Refining a minibinder against a RelE family toxin

The target was a RelE family toxin from a type II toxin-antitoxin system of Shinella sp., or possibly one domain of that protein. The binding site spread across several strands, their adjoining loops and a helical stretch near the C-terminus, mixing hydrophobic side chains with many charged ones.

Target sequence: MKKVIYSKHVLKAFNQMPADDVRRIRSKFLQYASDPASMANNVKRLQGLEYYRLRVGDWRAIFREDGLIVDVIKVARRDTIYKGIPE

Starting minibinder, 66 residues: SADELADLIRNLNKNTGKSIQLVALEILIKFGLDENQRKELLKASKRRLPKEDFKKVFQVFKDIFG

Backbone model:
Amino acid sequence: MKKVIYSKHVLKAFNQMPADDVRRIRSKFLQYASDPASMANNVKRLQGLEYYRLRVGDWRAIFREDGLIVDVIKVARRDTIYKGIPE
Amino acid sequence: SADELADLIRNLNKNTGKSIQLVALEILIKFGLDENQRKELLKASKRRLPKEDFKKVFQVFKDIFG
Repeated sequence: MKKVIYSKHVLKAFNQMPADDVRRIRSKFLQYASDPASMANNVKRLQGLEYYRLRVGDWRAIFREDGLIVDVIKVARRDTIYKGIPE
Repeated sequence: SADELADLIRNLNKNTGKSIQLVALEILIKFGLDENQRKELLKASKRRLPKEDFKKVFQVFKDIFG
């Protein structure tokens, strides 16, 4: 099982989030680290990048990983704006 | 401002050789933009970037926050 590491900026963001949401995010990252296939519907690779996004309710977490660690680098709420901006 | 960040994306892409996707991601990590600020950045990026580069930036935002 890979070790999950949260950046200082993510830990600071966690302090300003509802505690239930933080617990869910941490739990889903532990699930991903233990059994990545079980999280396939929640994880997406960013197109053109070696970074990934985990979806947890209204939250999105950006992470990268190697053979040993899952490195969580950003957490933010989802946007609804992409329906109103033409490509 | 949104115009300054869009110019920064363009300039970093040109000056560092990093892909436009990586530059956009690094900006999103570095700056704590809220939903409205991200919307304004996308609008500014559409005006200031070539069409193919804007499509890539939009996809990064959508992949992360969509």

Every structure and binding effect described here was computed, and nothing was measured.

In the starting model, the binder's second helix lay against target Leu46, Leu49, Tyr51, Ile62 and Ile73. Its third helix faced the target segment from Asp79 to Ile85, and its fourth reached both regions. A script chose the replacements and made each variant from the best design so far, called the reference.

The first variant combined K46M, F54I and D63L, and predicted binding was reduced. Binder Asp63, in the fourth helix, had made a salt bridge with target Lys44 and a hydrogen bond to the backbone of target Gln47. Leucine rested against target Lys44 and Leu46 but could supply neither polar interaction. Binder positions 46 and 54 also lost their faint contacts with the target's tail, so the cost may have been shared. The starting design remained the reference.

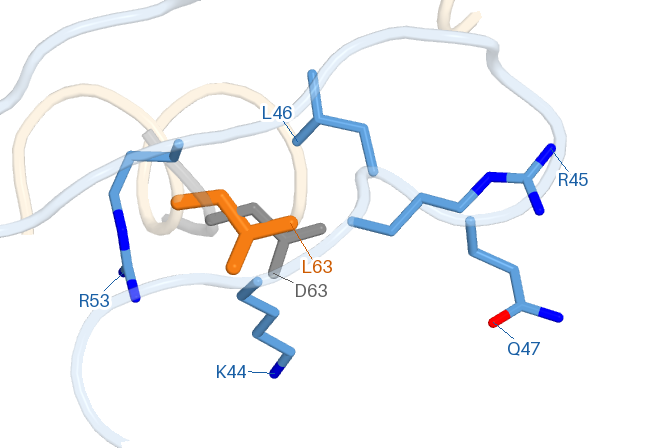
D63L beside target Lys44, Leu46 and Gln47, with the old side chain in gray, the new one in orange and target residues in blue. Each close-up shows one of several predicted models, with close polar atoms joined by dashes; the description keeps to bonds found in a majority of the models.

Next came G32D and K39E, and as a result predicted affinity increased. Binder Gly32, in the loop after the second helix, had only grazed target Lys74, whereas aspartate formed a salt bridge with it. Binder Glu39 leaned on target Ile81 as the lysine had. The new charge pair seemed the likelier explanation, although it was not tested alone. Both replacements entered the reference.

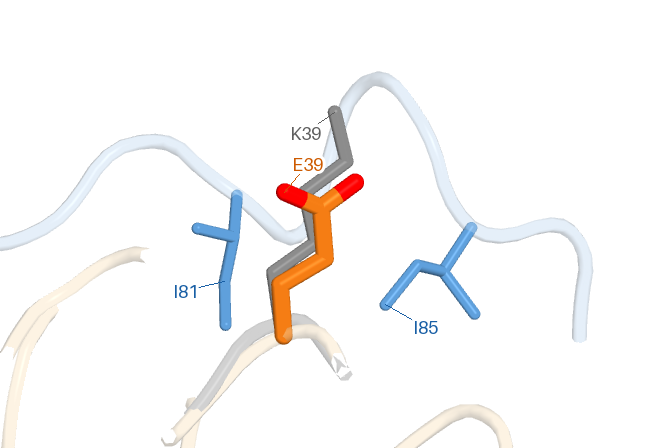
K39E with target Ile81 and Ile85.

Judged against that reference, I64Y with F65M conferred diminished binding in the model. Binder Ile64 had nestled against target Leu46 and Ile62, and tyrosine traded the Leu46 contact for one with Lys74. Binder Met65 kept the phenylalanine's contacts with target Ala76 and Asp79 and added Arg60 and Arg78. Touching more residues did not help, perhaps because the original pair fitted more snugly, and the variant was dropped.

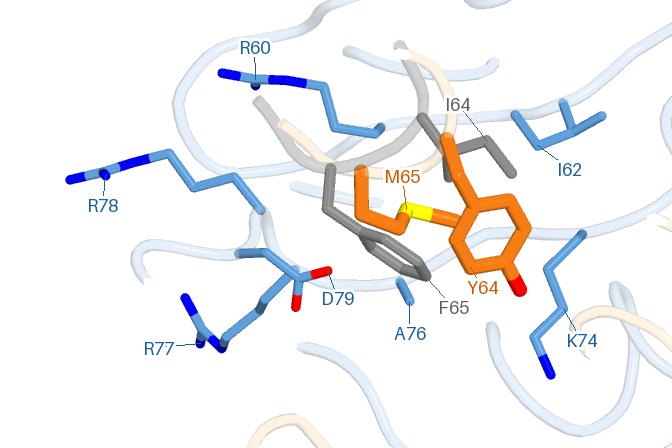
I64Y and F65M with target Arg60, Ile62, Lys74, Ala76 and Asp79.

R38H and K46S together appeared to leave predicted affinity about where it was. In the binder's third helix, Arg38 had formed a salt bridge with target Asp79. Histidine hydrogen-bonded to the same residue and also touched target Ile81, which may have compensated. Binder Ser46 lost the lysine's hydrogen bond to the backbone of target Pro86. The reference stayed as it was.

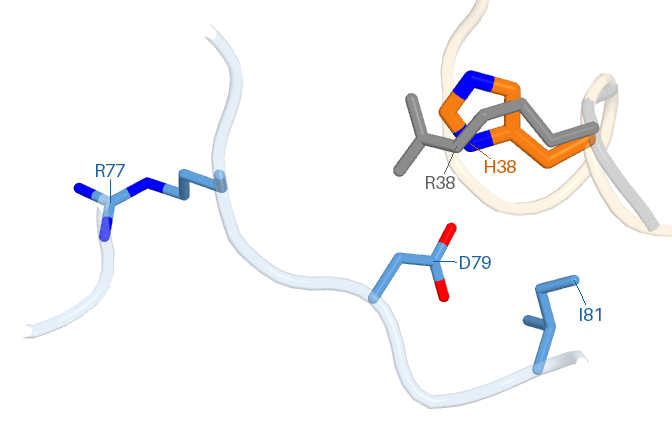
R38H with target Arg77, Asp79 and Ile81.

Computed binding after Q59E, D63L and I64F was about the same. Binder position 59 shifted from target Gln47 to Leu46, and Leu63 again gave up the aspartate's polar side-chain contacts. Binder Phe64 reached a broad patch that included target Leu49, Tyr51 and Ile62, while binder Leu25 lost its hold on target Leu46 and Leu49. Gains and losses plausibly cancelled, and none of the three was kept.

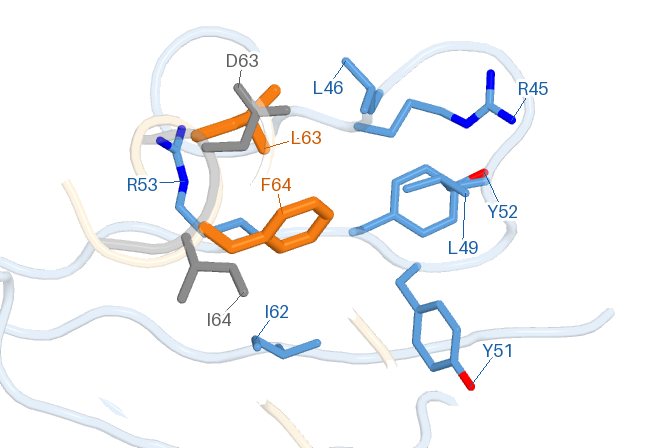
D63L and I64F with target Leu46, Leu49, Tyr51, Arg53 and Ile62.

After Q59D, F61R and I64V, predicted binding was essentially unchanged. Binder Phe61 had no steady partner in the reference, but arginine formed a salt bridge with target Asp79 and lay against Tyr82. Binder Val64 preserved the contacts with target Leu46 and Ile62. Possibly offsetting the new bridge, binder Asp59 only brushed target Gln47, and binder Glu39 and Leu42 slipped off target Ile81. The reference was retained.

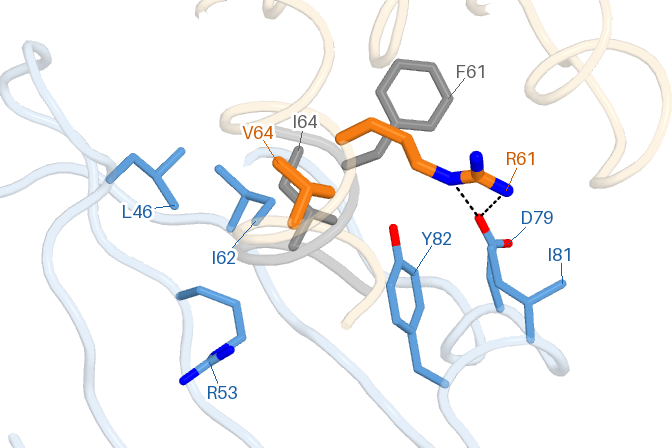
F61R and I64V with target Leu46, Ile62, Asp79 and Tyr82.

As a result of L22F, L42V and F65E, expected affinity decreased sharply. Binder Phe22 added target Tyr51 to its Leu49 contact, and binder Val42 exchanged target Ile81 for Tyr82. Binder Glu65 lost the ring's contact with target Ala76 and placed a negative charge close to target Asp79. That repulsion was the most obvious suspect, though the other replacements could have contributed. All three were discarded.

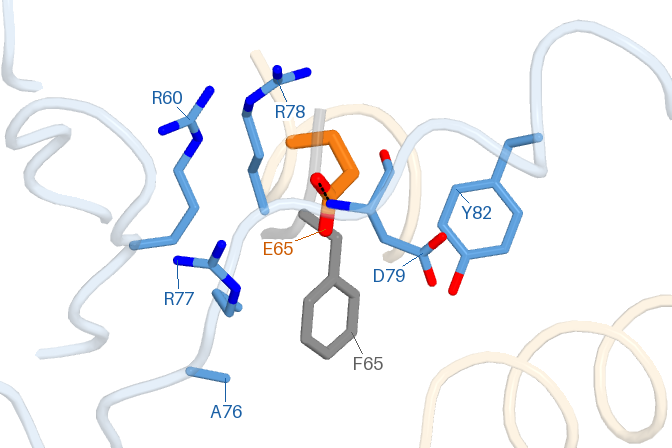
F65E with target Arg60, Ala76, Arg78, Asp79 and Tyr82.

Compared with the reference, L28W with I64Y gave greatly diminished predicted binding. Binder Trp28 pressed against target Ile62 and Lys74 but lost the backbone hydrogen bond that Leu28 had made to the lysine. Binder Tyr64 again left target Leu46, this time hydrogen-bonding to the backbone of target Arg60 and Ala76. Binder Leu25 lost target Leu46 as well, suggesting that the two large rings disturbed the hydrophobic packing. Neither was adopted.

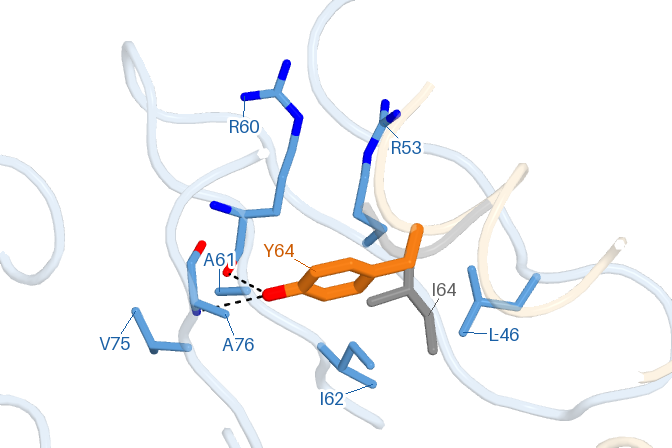
I64Y with target Leu46, Arg60, Ile62 and Ala76.

The pairing of L22M and E35S left modelled affinity higher. Binder Glu35, in the third helix, had sat close to the like charge of target Asp79. Serine replaced that repulsion with a hydrogen bond to the aspartate, giving up one to the backbone of target Thr80. Binder Met22 kept the leucine's contact with target Leu49 and extended to Tyr51. Either change could have helped, and this variant became the reference.

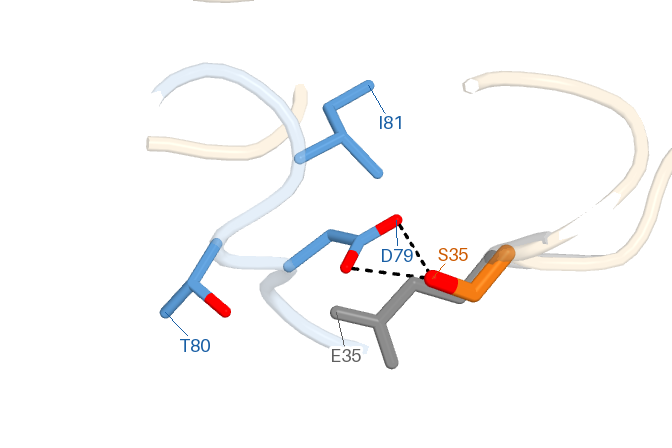
E35S with target Asp79, Thr80 and Ile81.

Predicted binding after N13H, F58L and I64V was stronger. Binder position 13, in the first helix, had no steady target contact before or after. Binder Leu58 kept target Tyr82 and Glu87 but lost Ile85, and binder Val64 touched target Leu46 and Ile62 just as isoleucine had. These contacts did not explain the gain. All three replacements were carried forward.

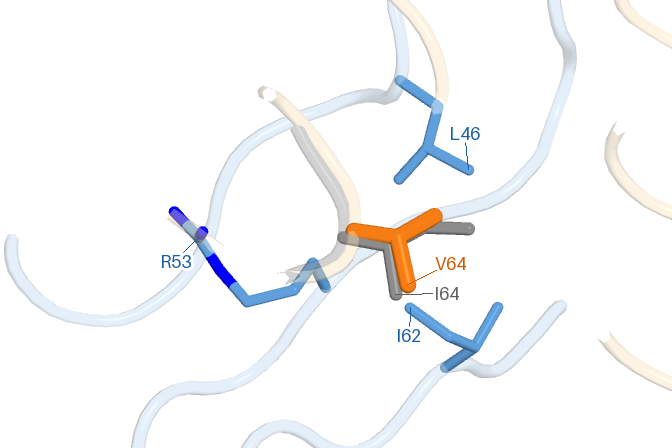
I64V with target Leu46, Arg53 and Ile62.

With L28S and D32F, computed binding was greatly reduced. Binder Ser28 kept the backbone hydrogen bond to target Lys74, but binder Phe32 gave up the salt bridge to that lysine and settled against target His9. Losing the charge pair probably mattered, and putting a small polar residue in place of leucine may also have loosened the binder's second helix. The reference did not change.

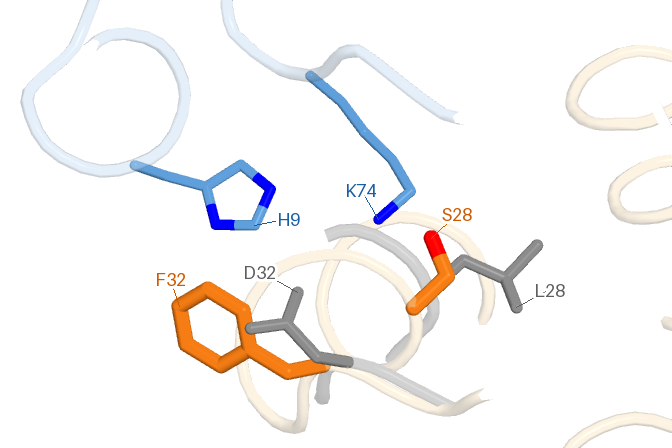
L28S and D32F with target His9 and Lys74.

F31L and F65A followed, and predicted affinity decreased as a result. Binder position 31, in the loop, only skimmed target Lys74 with either side chain. Binder Ala65 held its backbone hydrogen bond with target Asp79 but no longer packed against that residue or Ala76. A methyl group was probably too small to stand in for the ring, and the variant was set aside.

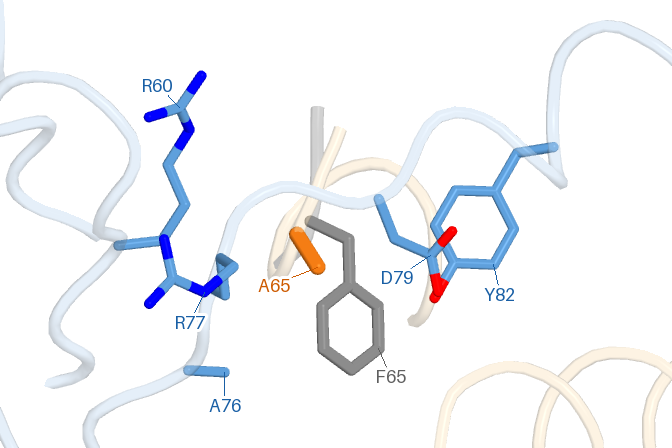
F65A with target Arg60, Ala76, Asp79 and Tyr82.

Set against the reference, I29Y with F54L conferred much poorer binding in the model. Binder Tyr29 kept the isoleucine's contact with target Ile73 and added His9, while binder Leu54 lost touch with target Glu87. Binder Leu42 also came away from target Tyr82 and Ile85, and binder Lys46 lost its hydrogen bond to target Pro86. This pointed to a looser grip on the target's tail, though either replacement might have caused it. Neither was kept.

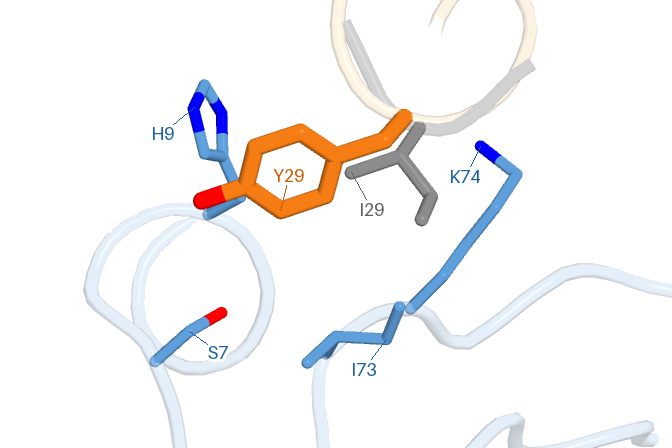
I29Y with target His9, Ile73 and Lys74.

E39F and L58I seemed to leave expected affinity roughly where it stood. Binder Phe39 reached beyond target Ile81 to Gly84 and Ile85, and binder Ile58 added target Ile85 to its Tyr82 and Glu87 contacts. At target Glu87, binder Lys62 gained a salt bridge while binder Phe54 lost contact. The extra hydrophobic coverage brought no evident net benefit, so the reference stood.

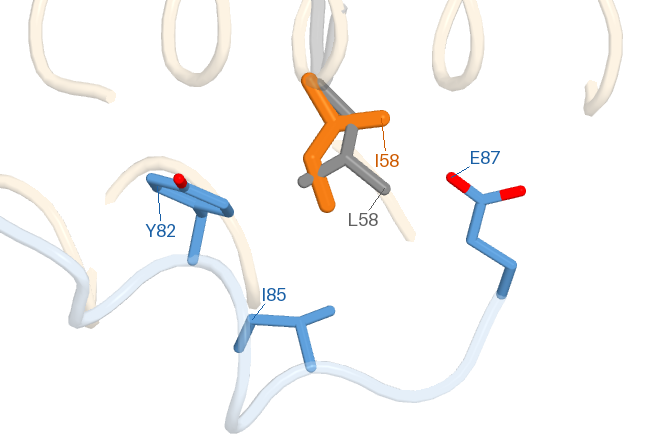
L58I with target Tyr82, Ile85 and Glu87.

Modelled binding after D32A and V60A was weaker. Binder Ala32 could not form the salt bridge with target Lys74, and binder Ala60 lost the valine's light touch on target Leu49. Binder Met22 and Leu25 also parted from target Tyr51. The result again fitted a useful role for the charge pair, without separating it from the altered packing. The variant was dropped.

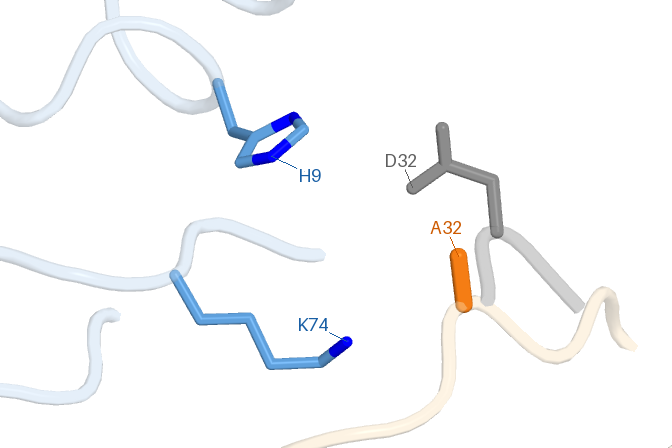
D32A with target His9 and Lys74.

Following R38W and D63N, predicted binding was sharply reduced. Binder Trp38 lost the salt bridge with target Asp79 and made only glancing contact with Ile81. Binder Asn63 hydrogen-bonded to target Lys44 but lost the aspartate's contacts with target Leu46 and the Gln47 backbone. Both positions had changed earlier without a net penalty, so the trouble may have come from these particular side chains or from weakening two regions at once. The reference was kept.

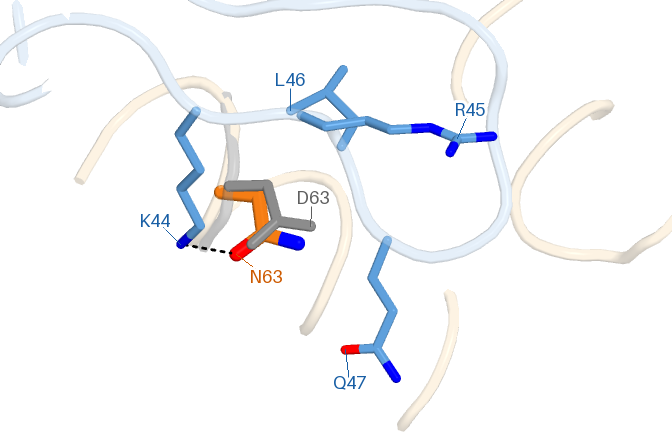
D63N with target Lys44, Leu46 and Gln47.

With E39Y and D63E, predicted affinity held about level. Binder Tyr39 touched target Ile85 as well as Ile81. Binder Glu63 preserved the aspartate's contacts and made a salt bridge with target Lys44, which the reference by then lacked, while binder Gln59 lost target Gln47. The longer acid looked like a workable substitute, but neither replacement was carried forward.

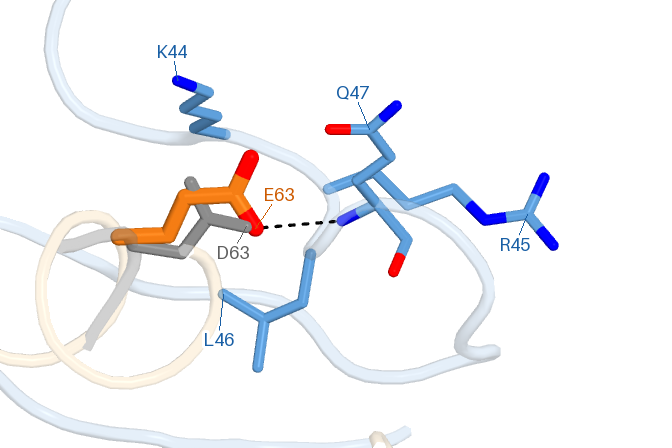
D63E with target Lys44, Leu46 and Gln47.

The best design overall was therefore the reference carrying N13H, L22M, G32D, E35S, K39E, F58L and I64V. It was predicted to bind far better than the starting design, and its interface was modelled with confidence.

Final sequence: SADELADLIRNLHKNTGKSIQMVALEILIKFDLDSNQREELLKASKRRLPKEDFKKVLQVFKDVFG

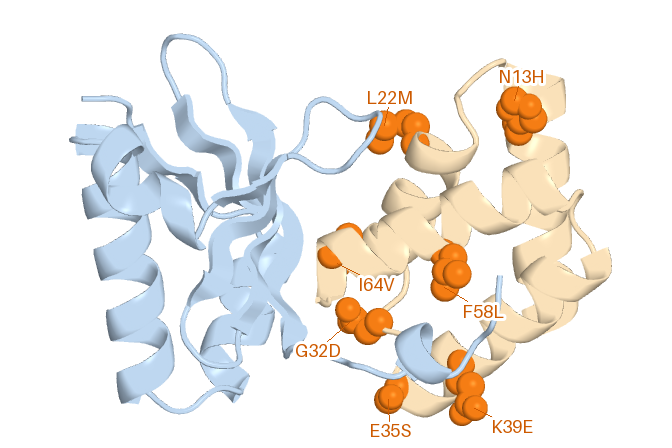
The whole final complex, with the target in pale blue, the binder in pale orange and side chains that differ from the start as orange spheres.

Because replacements always came in groups, the lessons for single positions were inferences. The predictions favored moderately sized hydrophobic side chains over the target's Leu46, Leu49, Tyr51, Ile62 and Ile73, supplied by binder Met22, Leu25, Ile29 and Val64. They also favored phenylalanine at binder position 65, against target Ala76 and Asp79, since every variant that replaced it fared worse. Binder Leu42, Phe54 and Leu58 covered the target's C-terminal stretch, while position 39 accepted either an acid or an aromatic ring.

Around that packing, the predictions favored matched polar groups: an acid at binder position 32 for target Lys74, a small neutral hydrogen-bonding residue at 35 and arginine or histidine at 38 for target Asp79, and, less strictly, an acid at 63 near target Lys44 and Gln47. They argued against placing negative charge beside target Asp79, removing the partner of target Lys74, or introducing tryptophan at binder positions 28 and 38 or tyrosine at 29 and 64, even where the larger side chain touched more of the target.